# Shaping a nanobody against a glycerol-3-phosphate responsive antiterminator

The target is the glycerol-3-phosphate responsive antiterminator from Eubacteriales: MGFLETIMEGTKIGGALRRLEDLEELIGHPKIRTIFLLGGDVNQLPNAIKRIRVAQKNVLAHIDLIEGIGKDKAGIHLLKRMGVQGIVTTKSNLVKLTHDEGLWVVQRVFIVDSESIKTAIRVASDMKPSAVEILPATVPRFVIRDLKKSLGIPVLAGGLLRTEADVREAFEKGIDAVSTSLRHLWQFS

The starting binder is a nanobody: QVQLQESGGGLVQPGSSLRLSCAASGFNFRDYLMHWVRQAPGKGPEWVSSILGSLQITNYATSVKGRFSISRDNPSKTLYLQMNSLRPEDSAVYYCARSPIKDLDADDLEPDYRGQGTQVTVSS

Modelled complex:
């Protein structure tokens, strides 16, 4: 079973947790099956992850953004022990290490110019993450076309999604799933 | 020191066009997501549009989509807003603003700096 079926469970909107006060709404949200942790520190995360898992939802942690945790094999193992299903990272060297731990791994890339598109394709082709997440989600259609033509893995996106129309356009461009921290978008269907 | 200097505002009739400019200095312009934000008298700030990178990755508020066009010229460190089919409700002070690229995963970005603004008044 692939990343979308296992992690997103048929949904196309993931909840991006940037502020801890949004946790209760996300874990109780009827349409959110997957939560992406985009911050926090090593002391806060065990309880947050436990509460997400008790609510029967999937959780991926963005290791680059967590204070107090090594961005290495030991840090990945610690997050696994806390109960995450996967890791998000911009650091391509962590992809293999995360696979070795039996976790899902999302390679995050920022798309700002044509060079960053080429680099994203090359790195993802070499490292073979479970999925690629591009930022911002509002990139032109040709970016998604080029990524999906070159890569046989899901393309996720996040960032700068302000309205339901933005989300609809992202899906029309071929993005497989999006993450958002805006609560009014969590109910998009 | 960071500076953002807006210009190009004025008094115009409904249906007219206007082009705003923002001259940036004191920072690496190309490393920032750039915004236009507007504020009408007695109202809170309203985000208008943003633009990122040399691919001109743009986003617009629903109220202006199809009428306004944001652009940037990284060599001259200048941000632009082409405003077409202006309406009385577009009257506001327009501010140039920036956010670091590292904050792209925030859908409700707060700018870390904005200029002093330029007045746009649409009235017959």
């Amino acid at each position: 079973m692939g990343f979308l079926e296992t992690i997103m469970e048929g949904t196309k909107i993931g909840g991006a947790l940037r502020r801890l006060e949004d946790l209760e709404e996300l874990i109780g949200h009827p349409k959110i099956r997957t939560i992406f942790l985009l911050g926090g520190d090593v002391n806060q995360l065990p309880n947050a992850i436990k509460r997400i898992r008790v609510a029967q939802k999937n959780v991926l942690a963005h290791i680059d953004l967590i204070e107090g945790i090594g961005k290495d094999k030991a840090g990945i193992h610690l997050l696994k022990r806390m109960g995450v299903q996967g890791i998000v990272t911009t650091k391509s060297n962590l992809v293999k290490l995360t696979h070795d731990e039996g976790l899902w791994v999302v390679q995050r890339v920022f798309i700002v110019d044509s060079e960053s598109i080429k680099t994203a394709i090359r790195v993802a082709s070499d490292m073979k993450p479970s999925a690629v997440e591009i930022l911002p989600a509002t990139v032109p259609r040709f970016v998604i076309r080029d990524l999906k033509k070159s890569l046989g893995i899901p393309v996720l996106a996040g960032g700068l999604l302000r309205t339901e129309a933005d989300v609809r356009e992202a899906f029309e461009k071929g993005i497989d799933a999006v993450s958002t921290s805006l609560r009014h978008l969590w109910q998009f269907s | 020191q960071v500076q953002l200097q807006e210009s190009g505002g004025g008094l115009v009739q409904p249906g007219s066009s206007l082009r705003l400019s923002c001259a940036a200095s004191g920072f690496n312009f190309r490393d920032y997501l750039m915004h236009w934000v507007r504020q009408a008298p007695g109202k809170g700030p309203e985000w208008v549009s943003s633009i990122l990178g040399s691919l001109q990755i743009t986003n617009y508020a629903t109220s202006v989509k199809g009428r306004f066009s944001i652009s940037r010229d990284n060599p001259s460190k200048t941000l632009y807003l082409q405003m077409n089919s202006l309406r009385p409700e577009d009257s506001a002070v327009y501010y140039c603003a920036r956010s670091p690229i590292k904050d792209l995963d925030a859908d409700d970005l707060e700018p870390d700096y904005r200029g002093q603004g330029t007045q746009v008044t649409v009235s017959s």

The binder's CDR2 loop rests on a mostly hydrophobic patch around target V112, P136 and V139. CDR3 reaches from target R18 and R108 to the loops bearing L160 and T180. Numbering is sequential along each chain and follows no antibody scheme. All structures and outcomes here are computed, with no measured affinities behind them.

## CDR2 and the patch around target V112

What does L55A do in CDR2? It is predicted to weaken binding. The leucine lies against target V112 and D113, whereas alanine keeps no steady contact, probably because it is too short.

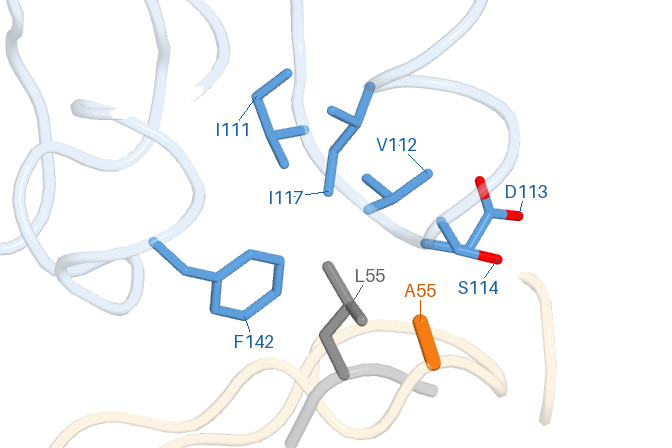
L55A near target V112 and D113, with the old side chain gray, the new one orange and target residues blue. These views use one predicted model apiece and draw its polar contacts as dashes; the discussion ignores those that don't recur across predictions.

How does L55I compare with the same parent? Predicted binding is essentially unchanged, and the parent stays. Isoleucine still covers target V112 and D113, suggesting that either branching pattern serves at this size.

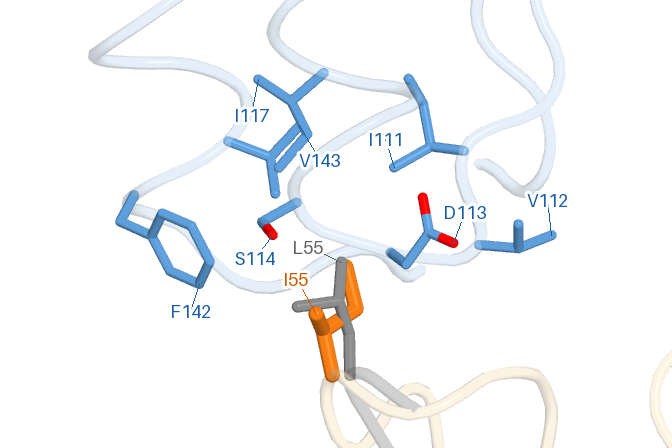
L55I beside target V112, D113 and F142.

## CDR3 and the loops around target L160 and T180

What follows from combining L55F, L104Y, D105Y and D107Q? Computed binding goes down. Binder F55 spreads over more of the hydrophobic patch, but CDR3 gives up a good deal. Binder Y104 keeps target L135 while losing F110 and L160, and Y105 cannot form the aspartate's salt bridges with target R18 and R108. Binder Q107 loses the hydrogen bonds to the target loops. These losses may outweigh the added packing, though no substitution can be blamed individually.

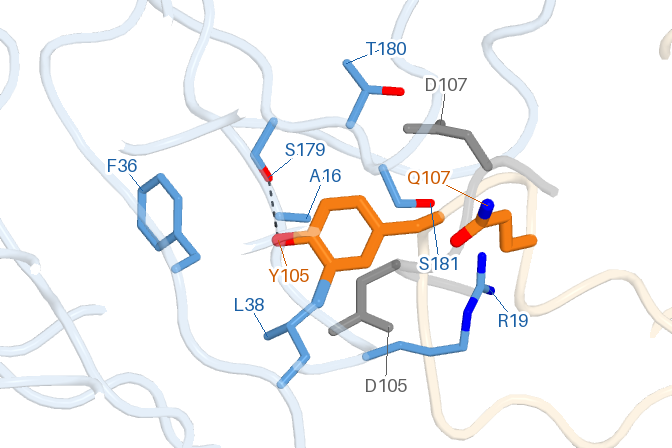
D107Q and D105Y near target L38, S179 and T180, with the old binder laid onto the new pose.

What about Q56N, N59Q, D107Y and D108S together? Predicted binding is improved, and this mutant becomes the parent. Binder Q59 keeps the hydrogen bond to the backbone of target L160 and, being longer, also reaches target R162. Binder Y107 rests on target L182 without the aspartate's hydrogen bonds, while N56 and S108 of the binder make no steady contact. Elsewhere, binder R30 gains a salt bridge with target D113. These mixed changes do not clearly explain the gain.

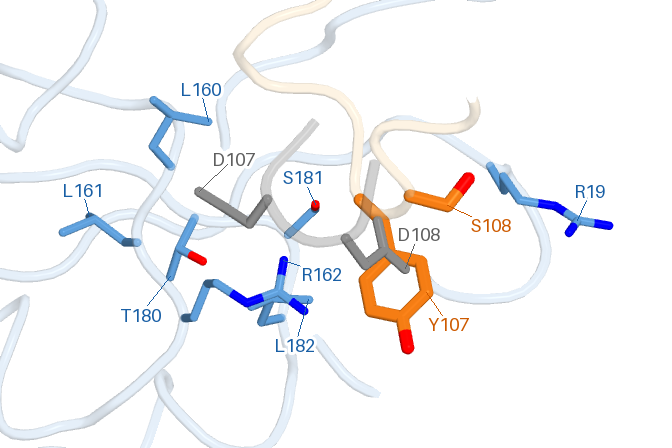
D107Y and D108S near target L160, T180 and L182.

How does this parent respond to N56Q, Q59N, K102P and Y107D? The set is predicted to destabilize the complex greatly. Binder N59 no longer reaches target R162, and binder D107 recovers only one of its original hydrogen-bond partners, target L160. Proline at binder position 102 removes a glancing contact with target F110 and may also constrain CDR3, but its effect is entangled with the three reversions.

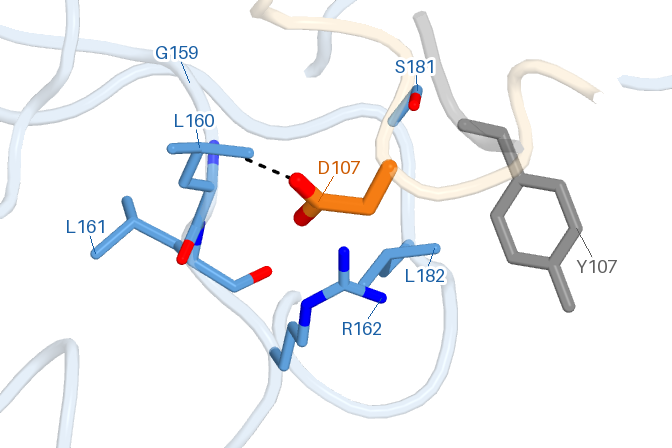
Y107D beside target L160, S181 and L182.

## CDR2 and its neighbors

What happens with I57R alone? Computed binding falls sharply. The isoleucine sits on target P136, T138, V139 and P140. Arginine leaves that surface for a salt bridge with target E169, which also brings it near the like charge of target K173. The ion pair appears to be poor compensation for the lost nonpolar packing.

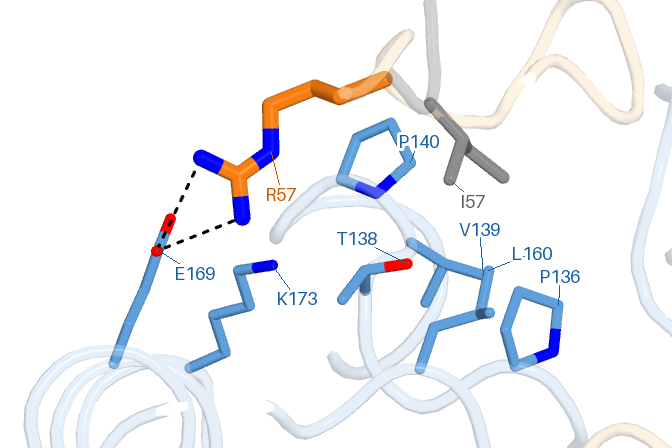
I57R with target P136, V139, E169 and K173.

What is the effect of S54D with L55E? The pair is computed to be highly unfavorable. Binder position 54 loses its backbone hydrogen bond to target V112, and position 55 its packing on target V112, D113 and P140. Two carboxylates plausibly fit badly on a greasy patch beside the target's acidic D113, although their separate effects are unknown.

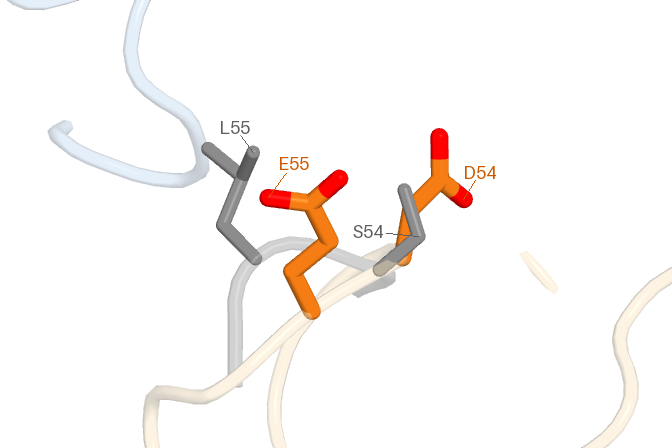
L55E and S54D, with the old binder laid onto the new pose.

Where do R30N, G53Y, Q59D and L109M lead? Predicted binding is greatly reduced. The mutant cannot be placed reliably on the target, so its contacts offer no explanation. The substitutions do remove the charge that paired binder R30 with target D113, as well as the glutamine that engaged target L160 and R162, but any of the four could matter.

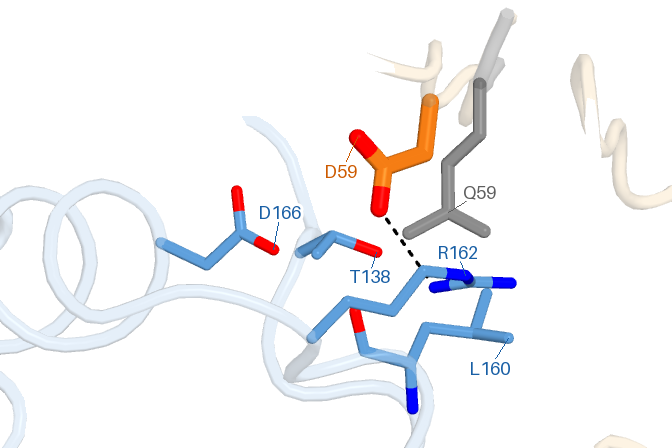
Q59D with target T138, L160, R162 and D166.

And G53H by itself? It is predicted to weaken binding. Like glycine, histidine only grazes target V112, but its binder neighbors suffer: L52 loses its packing on that valine and S54 its backbone hydrogen bond. Glycine may permit a loop shape that a larger residue disturbs.

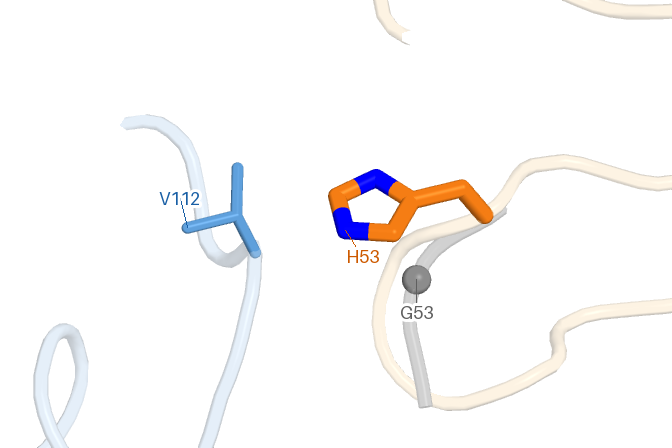
G53H next to target V112.

## CDR3 and the surface around target R18 and L38

What does A106R do in CDR3? Computed binding goes up, and the substitution is carried forward. Alanine merely brushes target R18, whereas arginine makes a backbone hydrogen bond with it and lies against target L65. The benefit seems to come from backbone placement and the long side chain's reach, since the arginine forms no salt bridge.

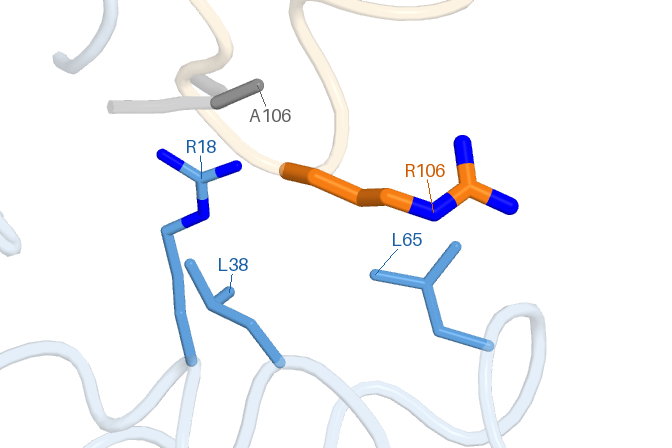
A106R among target R18, L38 and L65.

How do S54I, Q59W, Y107E and S108W fare together? They are predicted to destabilize the complex severely. In the current parent, binder Y107 occupies a pocket lined by target A16, L38, L135, G158 and G159, and hydrogen bonds to target E133 and S179. Glutamate instead sits by target T180, S181 and L182. Binder I54 loses the backbone bond to target V112, and binder W59 trades bonds to target L160, R162 and D166 for one to T138. New packing of binder W108 on target R162 evidently does not make up the difference.

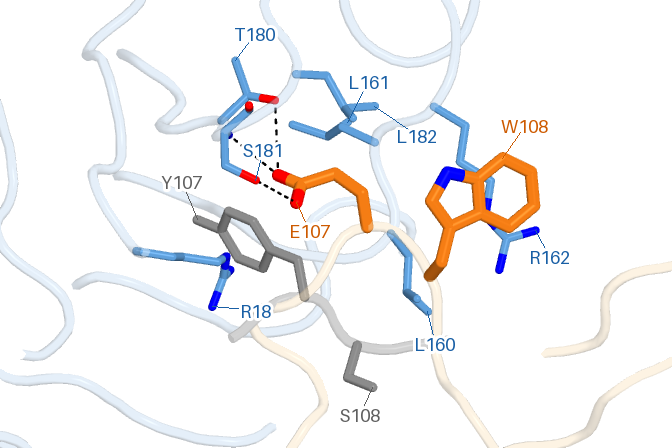
Y107E and S108W near target R162, T180 and L182, with the old binder laid onto the new pose.

What comes of L55I, Q59N, R106A and Y107D? Computed binding drops steeply. Binder N59 loses target R162 and D166, and binder A106 loses target L65. Binder D107 hydrogen bonds to the target loops much as it did at the start, but leaves the tyrosine's pocket. Even with salt bridges restored between binder D105 and target R18 and R108, this polar arrangement is less favored.

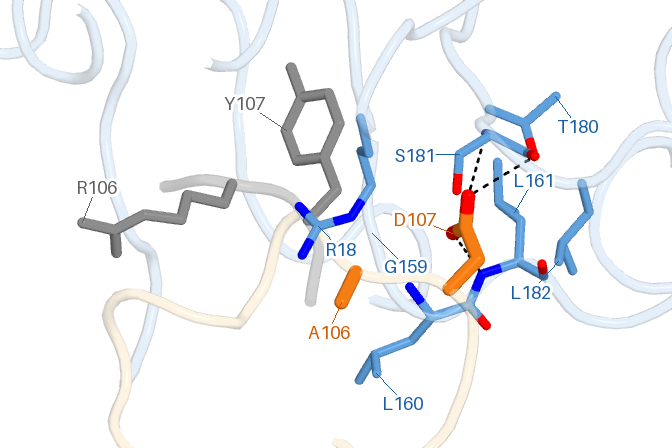
Y107D and R106A near target R18, L160 and S181, with the old binder laid onto the new pose.

What if L55I is paired with D105G? The pair is predicted to strengthen binding and gives the next parent. Binder I55 keeps target V112 and D113 and exchanges I117 for F142. Binder G105 gives up target L65 but retains a backbone hydrogen bond with target R108, while neighboring binder L104 gains target L135 and G159. Glycine may let CDR3 settle closer. That L55I alone made little difference fits this reading, though that comparison used another parent.

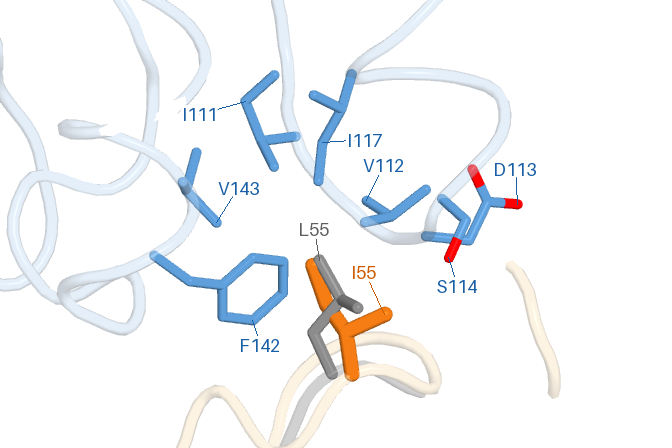
L55I with target V112, D113, I117 and F142.

What does Y107T do on its own? Predicted binding is sharply reduced. Threonine only skims target R18, losing both the pocket packing and the hydrogen bonds to target E133 and S179. Both side chains carry a hydroxyl, so the ring probably matters by filling the pocket and holding that group within reach of its partners.

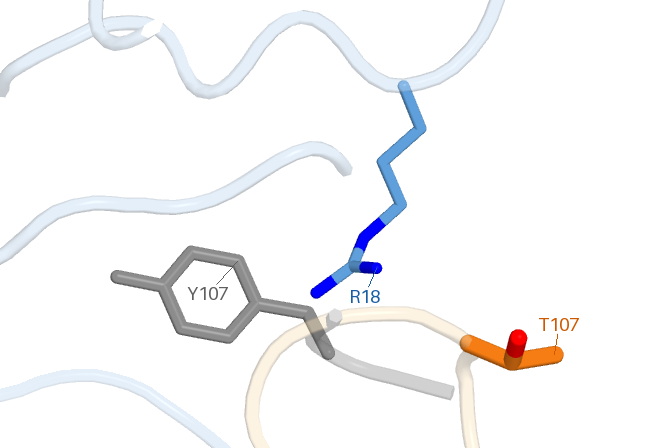
Y107T near target R18, with the old binder laid onto the new pose.

How about R106P with Y107D? This mutant is computed to be strongly unfavorable. Proline, which lacks a backbone NH, touches target R18 but loses the hydrogen bonds to target R18 and L38. Binder D107 finds no steady contact, and binder G105 loses its bond to target R108. Removing the tyrosine could suffice to explain the result, so proline's share is uncertain.

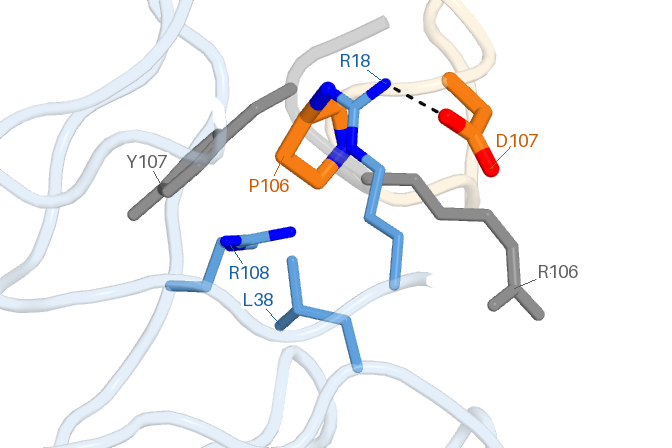
Y107D and R106P near target R18, L38 and R108, with the old binder laid onto the new pose.

## The whole interface

The best design carries L55I, Q56N, N59Q, D105G, A106R, D107Y and D108S. Its interface is modelled with confidence, and its predicted binding is greatly improved over the start.

Its sequence is: QVQLQESGGGLVQPGSSLRLSCAASGFNFRDYLMHWVRQAPGKGPEWVSSILGSINITQYATSVKGRFSISRDNPSKTLYLQMNSLRPEDSAVYYCARSPIKDLGRYSLEPDYRGQGTQVTVSS

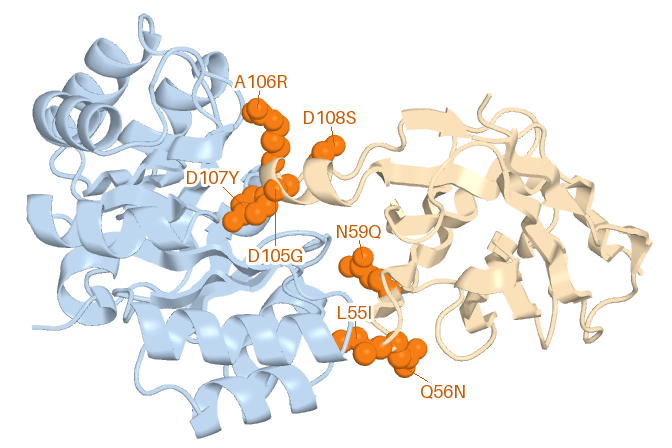
The final complex, with the target pale blue, the binder pale orange and side chains that differ from the start as orange spheres.

In the binder's CDR2, the predictions favor leucine or isoleucine at 55 and isoleucine at 57, covering the target's V112 and P136 patch. They also favor keeping binder G53 and S54, with the backbone bond to target V112. Glutamine at binder 59, never tested alone, links target L160, R162 and D166.

In CDR3, the clearest predicted preference is tyrosine at 107, filling the pocket and bonding to target E133 and S179. Arginine at 106 is also favored, and the best design precedes it with a hydrophobic L104 and a flexible G105. The predictions argue against charges on the hydrophobic CDR2 face, alanine at 55, bulk at 53, and exchanging the tyrosine for a smaller polar residue, even one that makes hydrogen bonds of its own.